The target is a bacterial cupin domain-containing protein. Its site combines short helices, strands and loops, and the binder is an antibody Fv with a heavy chain (HC) and a light chain (LC), each numbered sequentially.

Target sequence: MKIKRRSETPRATVPGSAGVTKQIIVGPDDGSDEIVLRYFSVSAGGSTPYHTHDFPHVVRIESGRGVAVNATQEEMPVAPGDYLYVAPDELHCFKNTGEDPFEFICIVPLRGELVGMPVALDDA

Starting design: VH: QVQLVESGAEVKKPGSSVKVSCKASGGNFRLDLISWVRQAPGQGPEWMGGIVSKLDMTKYAPKFQGRVTITADDFAGTVYMELSSLRSEDTAMYYCAKTNVFSNTALKMVWGKGTTVTVSS VL: QSVLTQPPSVSAAPGQKVTISCSGSSSNSGGYVFSWYQQLPGTAPKLLIYDNNKRESGIPDRFSGSKSGTSATLGITGLQTGDEADYYCGTLDGEGWGSVVFGGGTKLTVL

A model of the two together, with the target as the first chain:
């Protein structure tokens, strides 16, 4: 059994995004060779890329204000303590709608960390 | 910390194939991306493909698709690259390289010493 | 078909500063992070900079990296004659996991 502390985990910028950081909290370095737990922080005005993956995501909202955006571009408000399941191939993103960081946990299969590359959104 | 040692230099005739090995020591290479990269004289490096053996997942650069096969022997700690239908243009230094793909430090590629493959008639 | 473009050569006197550019395109922009490698004559490439701006262990702080959009820059200050080498940038290809694309290289001459 390992206890992991977010404050001791390195933070990386998510390429192709503005104001999104990722931390791998639980993964292969901890002996987890089946699942990866990531912690995301989205700065004010930021969003994760709007894209699909062929693997599922399990998400829990940790803090801040935001929306989950689905395939029809419907913006569904989410709050701290909410849980989400994003099915394989489901088009989605998460947008910060507040002034504080919008933060959430995302759990994926190991191969999801390997093959998950954001698709760059068009400049607007 | 991980050390990568390629097999010895090879001289081959056009139309034949070559199989180069890379022995990885230290760490758990099964969770790393182990890649093959070549460098022709006077040119930049060229990524050929790679394997994550824990997931049994391989990827090949489009230029080499159909001619390259990358495999791993997890028990021996060894990754192999086989390049078929050799041409004189395949004369190059061939490197194995390791990238941590499941860490918070992206694109940290560490290279072996390389081995020469010469294709001449 | 990813391409990273580097100047073929740069030069400067000992003690001076140089920068080496690495330019991608939007079709290459799947490279979300850049790394830099030094290749001394007759040797394998050696990692200098990873994750855009982080130095590998043992690399002096006169080497630095930065990223702007789809472009990256390697900076070298306090040039020494031992810095004469070929320098390559690398990035992830946006066409999938594990694919890496490299620049054609920049030859640094210290005069």
């Amino acid at each position: 059994m390992k206890i992991k502390r977010r404050s001791e985990t390195p933070r990386a910028t998510v390429p192709g995004s503005a104001g999104v950081t990722k931390q791998i909290i639980v993964g292969p370095d901890d002996g987890s060779d089946e699942i990866v737990l990531r912690y995301f922080s989205v700065s004010a005005g930021g969003s994760t890329p709007y894209h699909t993956h062929d693997f599922p995501h399990v998400v829990r909202i940790e803090s801040g204000r935001g929306v989950a955006v689905n395939a029809t571009q419907e913006e569904m408000p989410v709050a701290p303590g909410d849980y989400l399941y994003v099915a394989p191939d489901e088009l989605h993103c998460f947008k910060n709608t507040g002034e504080d960081p919008f933060e959430f946990i995302c759990i994926v299969p190991l191969r999801g960390e390997l093959v998950g590359m954001p698709v760059a959104l068009d400049d607007a | 910390q991980v050390q990568l040692v390629e097999s010895g230099a090879e001289v081959k005739k056009p139309g034949s194939s070559v199989k180069v090995s890379c022995k990885a020591s230290g760490g758990n290479f099964r969770l790393d991306l182990i890649s093959w990269v070549r460098q022709a004289p006077g040119q930049g490096p060229e990524w050929m493909g790679g394997i994550v053996s824990k997931l049994d997942m391989t990827k090949y650069a489009p230029k080499f698709q159909g001619r390259v096969t990358i495999t791993a022997d997890d028990f021996a700690g060894t990754v192999y690259m086989e390049l078929s239908s050799l041409r004189s243009e395949d004369t190059a230094m061939y490197y194995c390289a390791k990238t941590n793909v499941f860490s918070n430090t992206a694109l940290k590629m560490v290279w072996g010493k390389g081995t020469t493959v010469t294709v001449s008639s | 078909q990813s391409v990273l473009t580097q100047p073929p050569s740069v030069s400067a006197a000992p003690g001076q500063k140089v920068t080496i550019s690495c330019s991608g395109s939007s079709s290459n922009s799947g490279g979300y992070v850049f790394s830099w490698y030094q290749q001394l004559p007759g040797t394998a490439p050696k990692l200098l900079i990873y994750d855009n701006n982080k130095r590998e262990s043992g690399i002096p702080d006169r080497f630095s990296g930065s990223k702007s959009g789809t472009s990256a820059t390697l900076g070298i200050t306090g040039l020494q004659t031992g810095d004469e080498a070929d320098y390559y940038c690398g990035t992830l290809d946006g066409e999938g996991w594990g694919s890496v694309v490299f620049g054609g290289g920049t030859k640094l001459t210290v005069l």

All structures and changes in binding described here are predictions, not measurements.

At the start, target Leu114 is surrounded by HC Val52, Leu55, Met57, Val101 and Phe102, together with LC Trp97. HC Lys54 forms a salt bridge with target Asp33, and HC Asn104 hydrogen-bonds to the backbone of target Ile24.

## Step 1: HC 54, LC 32 and 97

HC Lys54His + LC Tyr32Val + LC Trp97Ile brings a large predicted decline in affinity from the starting design. The mutations remove the lysine paired with target Asp33 and the ring lying against target Leu114 and Val115. No reliable pose emerges, and the individual effects cannot be separated.

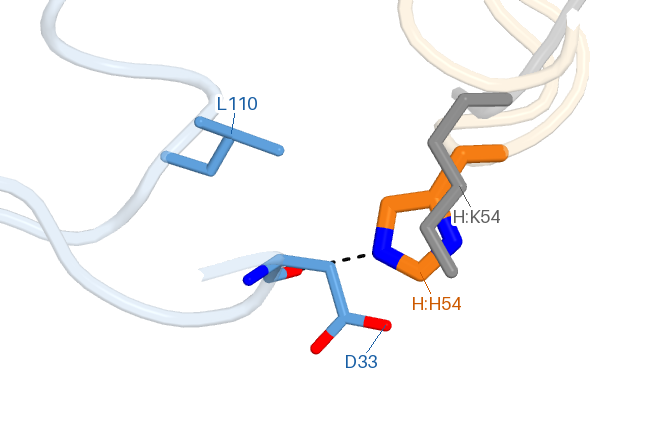
HC Lys54His, with the old side chain gray, the new one orange, and target Asp33 and Leu110 blue. The close-ups each come from a single predicted structure, whose polar contacts are dashed; some don't hold up in repeat predictions, and the text doesn't count them.

## Step 2: HC 102

With HC Phe102Tyr, the binder is predicted to hold the target more loosely. Phenylalanine contacts target Pro28, Leu110, Glu113 and Leu114. An added hydroxyl may be costly to bury in this largely nonpolar patch, although the variant's placement is uncertain.

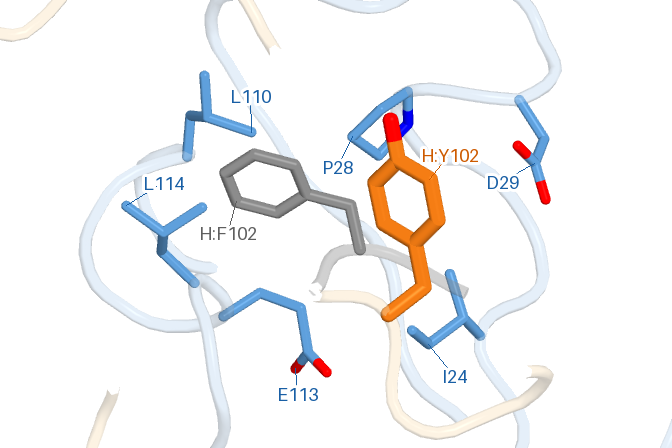
HC Phe102Tyr near target Pro28, Leu110, Glu113 and Leu114.

## Step 3: HC 103, LC 30 and 97

For HC Ser103Tyr + LC Gly30Glu + LC Trp97Phe, modelled binding is much weaker. The serine only grazes target Ile24 and Asp29, and the glycine has no stable contact. Tyrosine might crowd the site while phenylalanine covers less than tryptophan, but no dependable structure confirms this.

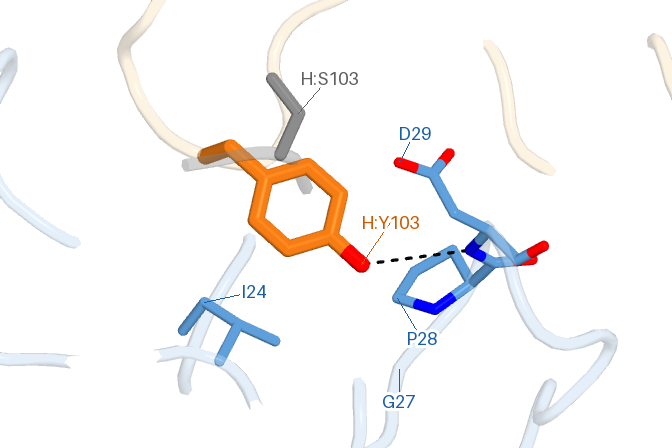
HC Ser103Tyr near target Ile24, Pro28 and Asp29.

## Step 4: LC 97

If the binder acquires LC Trp97Leu, the complex is expected to be less stable. The new pose is unresolved, but this isolated mutation suggests that hydrophobicity alone cannot replace tryptophan's fit against target Leu114 and Val115.

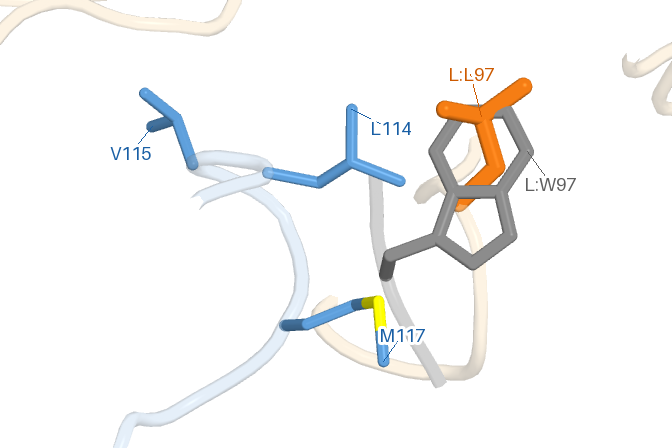
LC Trp97Leu beside target Leu114, Val115 and Met117.

## Step 5: HC 54 and 102, LC 94

The prediction for HC Lys54Pro + HC Phe102Pro + LC Gly94Arg is that binding falls sharply. The prolines replace a charge facing target Asp33 and a ring touching target Leu114, and may also distort their loops. The variant cannot be placed reliably, leaving the arginine's role unknown.

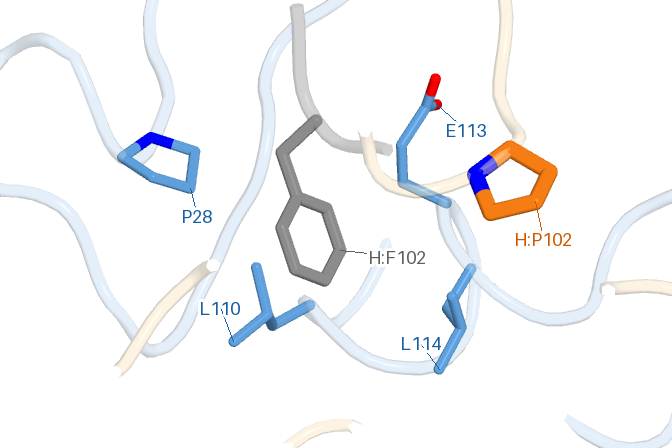
HC Phe102Pro, overlaid on the earlier pose, near target Pro28, Leu110 and Leu114.

## Step 6: HC 31 and 54, LC 94

HC Leu31Asn + HC Lys54Arg + LC Gly94Tyr gives a steep decline in computed affinity. Both original HC residues touch target Asp33. Arginine preserves the positive charge, which appears insufficient in this combination; without a trustworthy pose, the cause stays open.

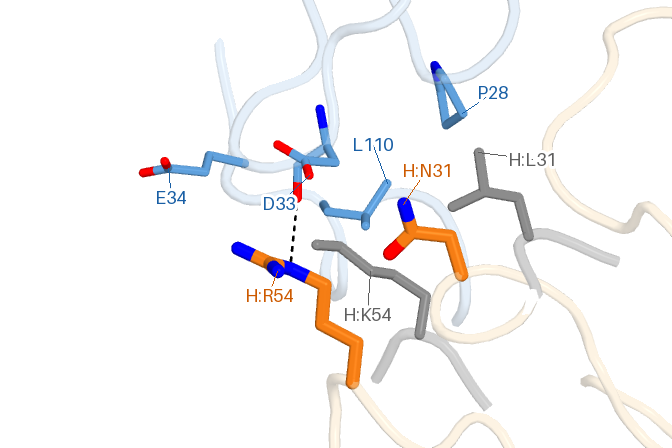
HC Leu31Asn + HC Lys54Arg near target Pro28, Asp33 and Glu34.

## Step 7: HC 52 and 104, LC 97

Once HC Val52Thr + HC Asn104Trp + LC Trp97Ile is introduced, predicted binding is far looser. Two side chains around target Leu114 change, and a bulky ring replaces the amide bonded to target Ile24. Any of these could contribute, and the resulting geometry is uncertain.

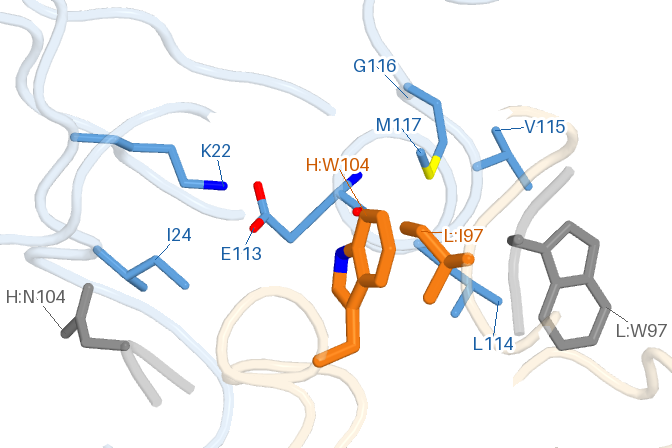
HC Asn104Trp + LC Trp97Ile, overlaid on the earlier pose, near target Ile24, Leu114 and Val115.

## Step 8: HC 103 and 104, LC 33

As for HC Ser103Lys + HC Asn104Lys + LC Val33Thr, the binder is modelled to bind much more weakly. No clear pose is found. Adjacent lysines may repel each other and poorly replace the short asparagine's hydrogen bond to target Ile24.

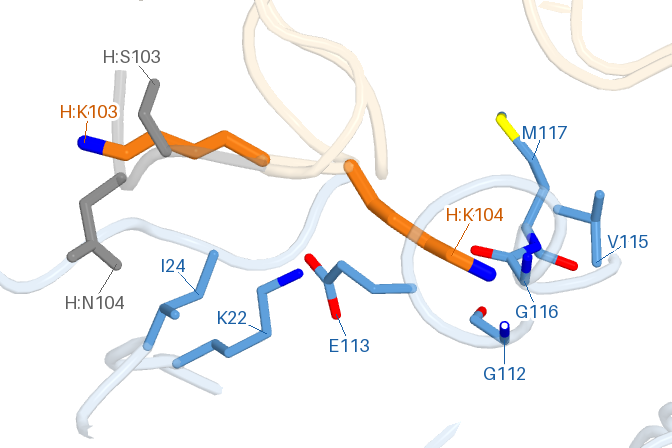
HC Ser103Lys + HC Asn104Lys, overlaid on the earlier pose, near target Lys22, Ile24 and Glu113.

## Step 9: HC 102 and 103, LC 97

Given HC Phe102Tyr + HC Ser103Leu + LC Trp97Phe, the complex is expected to be far less stable. The tyrosine is already unfavorable alone, so the larger drop suggests an added cost from its companions, though no firm pose shows how. The starting design remains the best design so far.

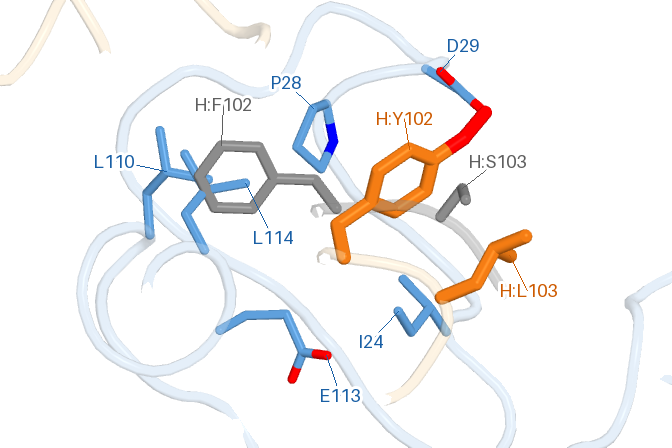
HC Phe102Tyr + HC Ser103Leu near target Ile24, Pro28 and Leu114.

## Step 10: HC 106

The call for HC Ala106Met is that predicted binding rises sharply. Alanine makes no lasting contact, whereas methionine brushes target Met117 and Pro118. Its longer, flexible nonpolar chain may fill spare room, but such light contact does not fully explain the gain. The mutation is carried forward.

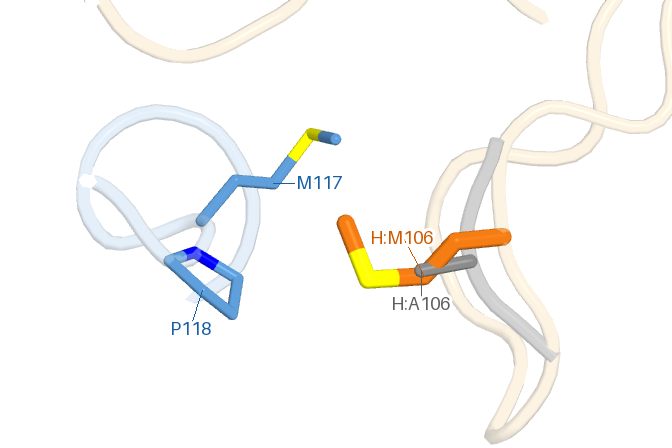
HC Ala106Met beside target Met117 and Pro118.

## Step 11: LC 30, 92 and 97

LC Gly30Asp + LC Leu92Ser + LC Trp97Met improves predicted affinity over the best design so far. Previously unengaged positions now reach the target: LC Asp30 touches target Ala18 and forms a backbone-to-backbone hydrogen bond with target Gly16, while LC Ser92 grazes target Val119 and Leu121. LC Met97 gives up target Val115 but keeps target Leu114, adding a hydrogen bond between their backbones.

The pose shifts, so that HC Asn100 bonds to target Asp29, HC Phe102 reaches target Val36, and HC Lys54 loses its salt bridge. The benefit may come from this overall reseating. All three mutations are kept.

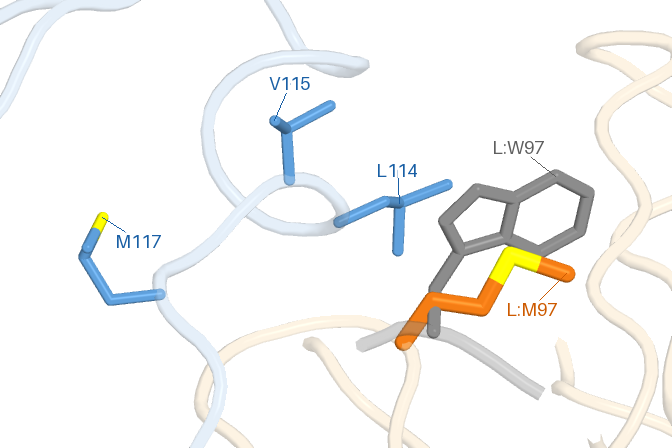
LC Trp97Met beside target Leu114, Val115 and Met117.

## Step 12: LC 51

With LC Asp51Ile, the binder is predicted to grip far more loosely. Aspartate hydrogen-bonds to the backbone and side chain of target Thr13; isoleucine cannot, and loses contact. The pose shifts and HC Met106 leaves target Pro15. The HC Lys54 salt bridge returns, apparently without compensating.

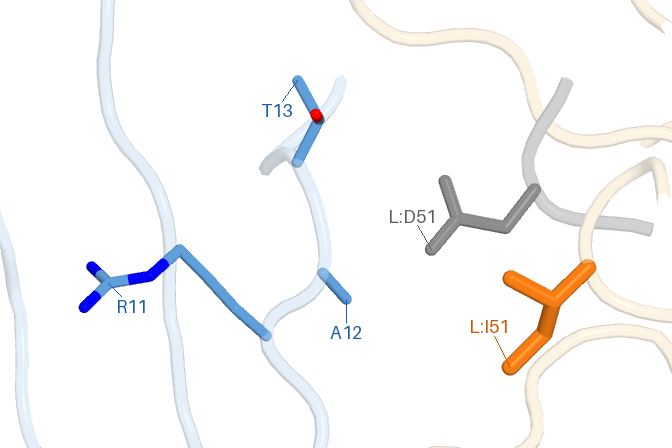
LC Asp51Ile near target Arg11, Ala12 and Thr13.

## Step 13: HC 104, LC 29 and 30

For HC Asn104Thr + LC Ser29Phe + LC Asp30Ala, computed binding is much weaker. In a shifted pose, threonine touches only target Ala12, giving up target Pro10, Gln23 and the bond to Ile24. LC Ala30 loses target Gly16 and Ala18, and LC position 29 stays unengaged. The lost hydrogen bonds are a plausible cause.

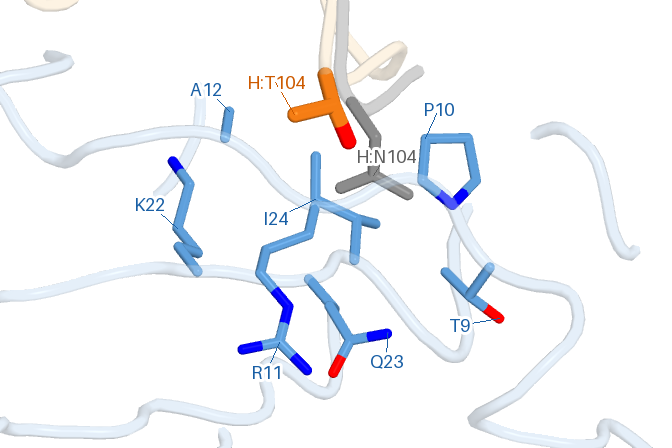
HC Asn104Thr near target Pro10, Ala12, Gln23 and Ile24.

## Step 14: LC 95

Assuming the binder takes on LC Glu95Gln, the modelled complex is less stable. Glutamate only skims the surface, while glutamine rests on target Pro15 and hydrogen-bonds to target Lys22. However, HC Met106 and LC Val33 lose that proline. This displacement, or the loss of negative charge near the lysine, may outweigh the new contacts.

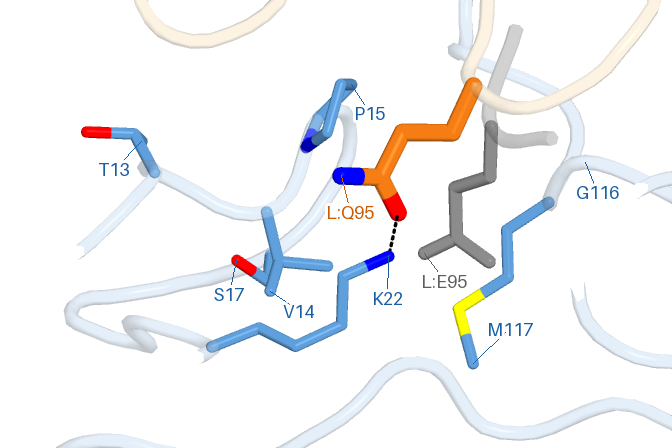
LC Glu95Gln near target Pro15, Lys22 and Met117.

## Step 15: HC 52, LC 30 and 32

The forecast for HC Val52Trp + LC Asp30Gly + LC Tyr32His is that binding drops greatly. The original residues contact target Leu114, Gly16 and Leu121, respectively. Tryptophan may overfill the valine's space and glycine may loosen its loop, but no credible pose is available to test either idea.

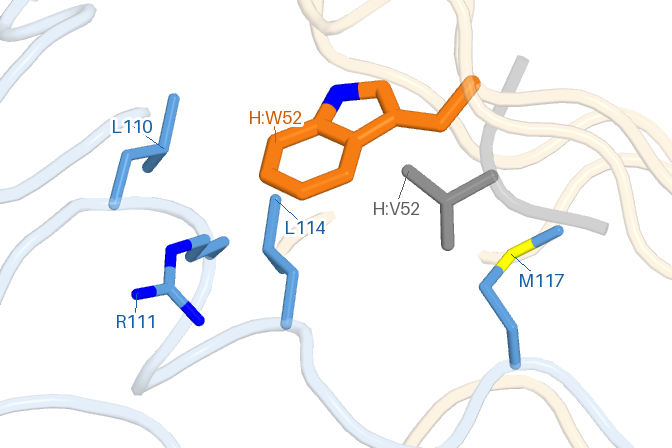
HC Val52Trp near target Leu110, Arg111 and Leu114.

## Step 16: HC 55, LC 54 and 95

HC Leu55Phe + LC Lys54Asp + LC Glu95Asp yields a predicted improvement in affinity over the best design so far. HC Phe55 keeps target Leu110 and Leu114 and adds Arg111, which HC Met57 releases. LC Asp54 loses the lysine's bond to the backbone of target Arg11.

Unlike the loosely engaged glutamate, LC Asp95 forms a salt bridge with target Lys22, touches target Gly116 and bonds to the backbone of target Met117. The shorter acid seems to fit despite the like charge of nearby target Glu113, though no mutation can be credited alone. All three are kept.

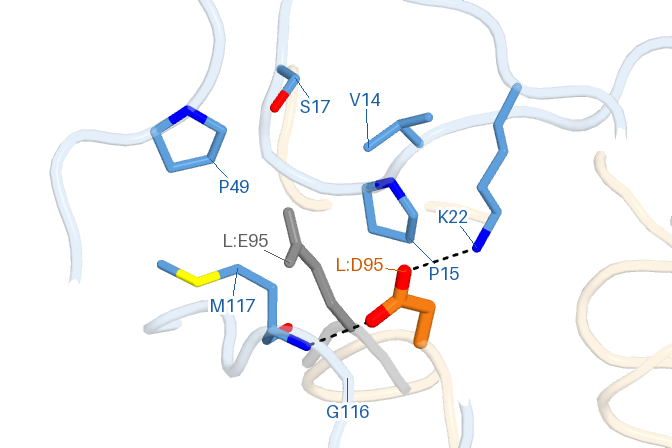
LC Glu95Asp near target Lys22, Gly116 and Met117.

## What the predictions favor

The best design overall comes from step 16 and is predicted to bind far better than the start, with a confidently modelled interface. It carries HC Leu55Phe + HC Ala106Met + LC Gly30Asp + LC Lys54Asp + LC Leu92Ser + LC Glu95Asp + LC Trp97Met.

Final design: VH: QVQLVESGAEVKKPGSSVKVSCKASGGNFRLDLISWVRQAPGQGPEWMGGIVSKFDMTKYAPKFQGRVTITADDFAGTVYMELSSLRSEDTAMYYCAKTNVFSNTMLKMVWGKGTTVTVSS VL: QSVLTQPPSVSAAPGQKVTISCSGSSSNSDGYVFSWYQQLPGTAPKLLIYDNNDRESGIPDRFSGSKSGTSATLGITGLQTGDEADYYCGTSDGDGMGSVVFGGGTKLTVL

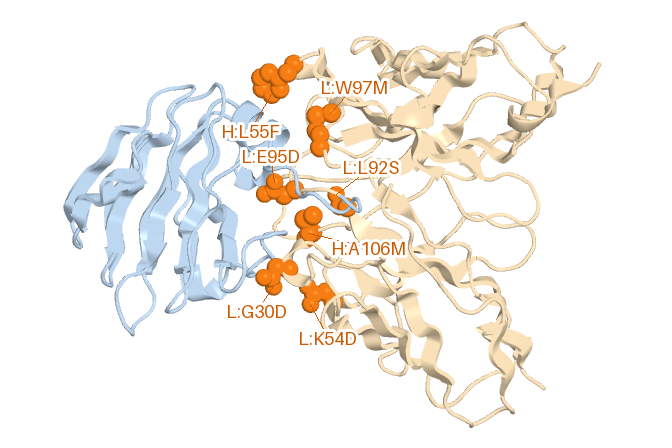
The final complex, with the target pale blue, the binder pale orange and the mutated side chains as orange spheres.

The predictions favor a nonpolar cradle for target Leu114, built from HC Val52, Phe55, Met57, Val101 and Phe102 plus LC Met97. They also favor a long, flexible nonpolar side chain at HC 106, where methionine, the only gain isolated by a single mutation, ends up against target Pro15.

Around this core, they favor short polar residues: HC Asn104 at target Ile24, LC Asp51 at target Thr13, LC Asp30 at target Gly16 and LC Asp95 at target Lys22. The salt bridge to target Asp33 appears dispensable.

Single mutations argue against tyrosine at HC 102, leucine at LC 97, and removing the acids at LC 51 and 95. Prolines in the contact loops and bulky replacements at HC 52, 103 or 104 also look unfavorable, although that evidence comes only from combined mutations.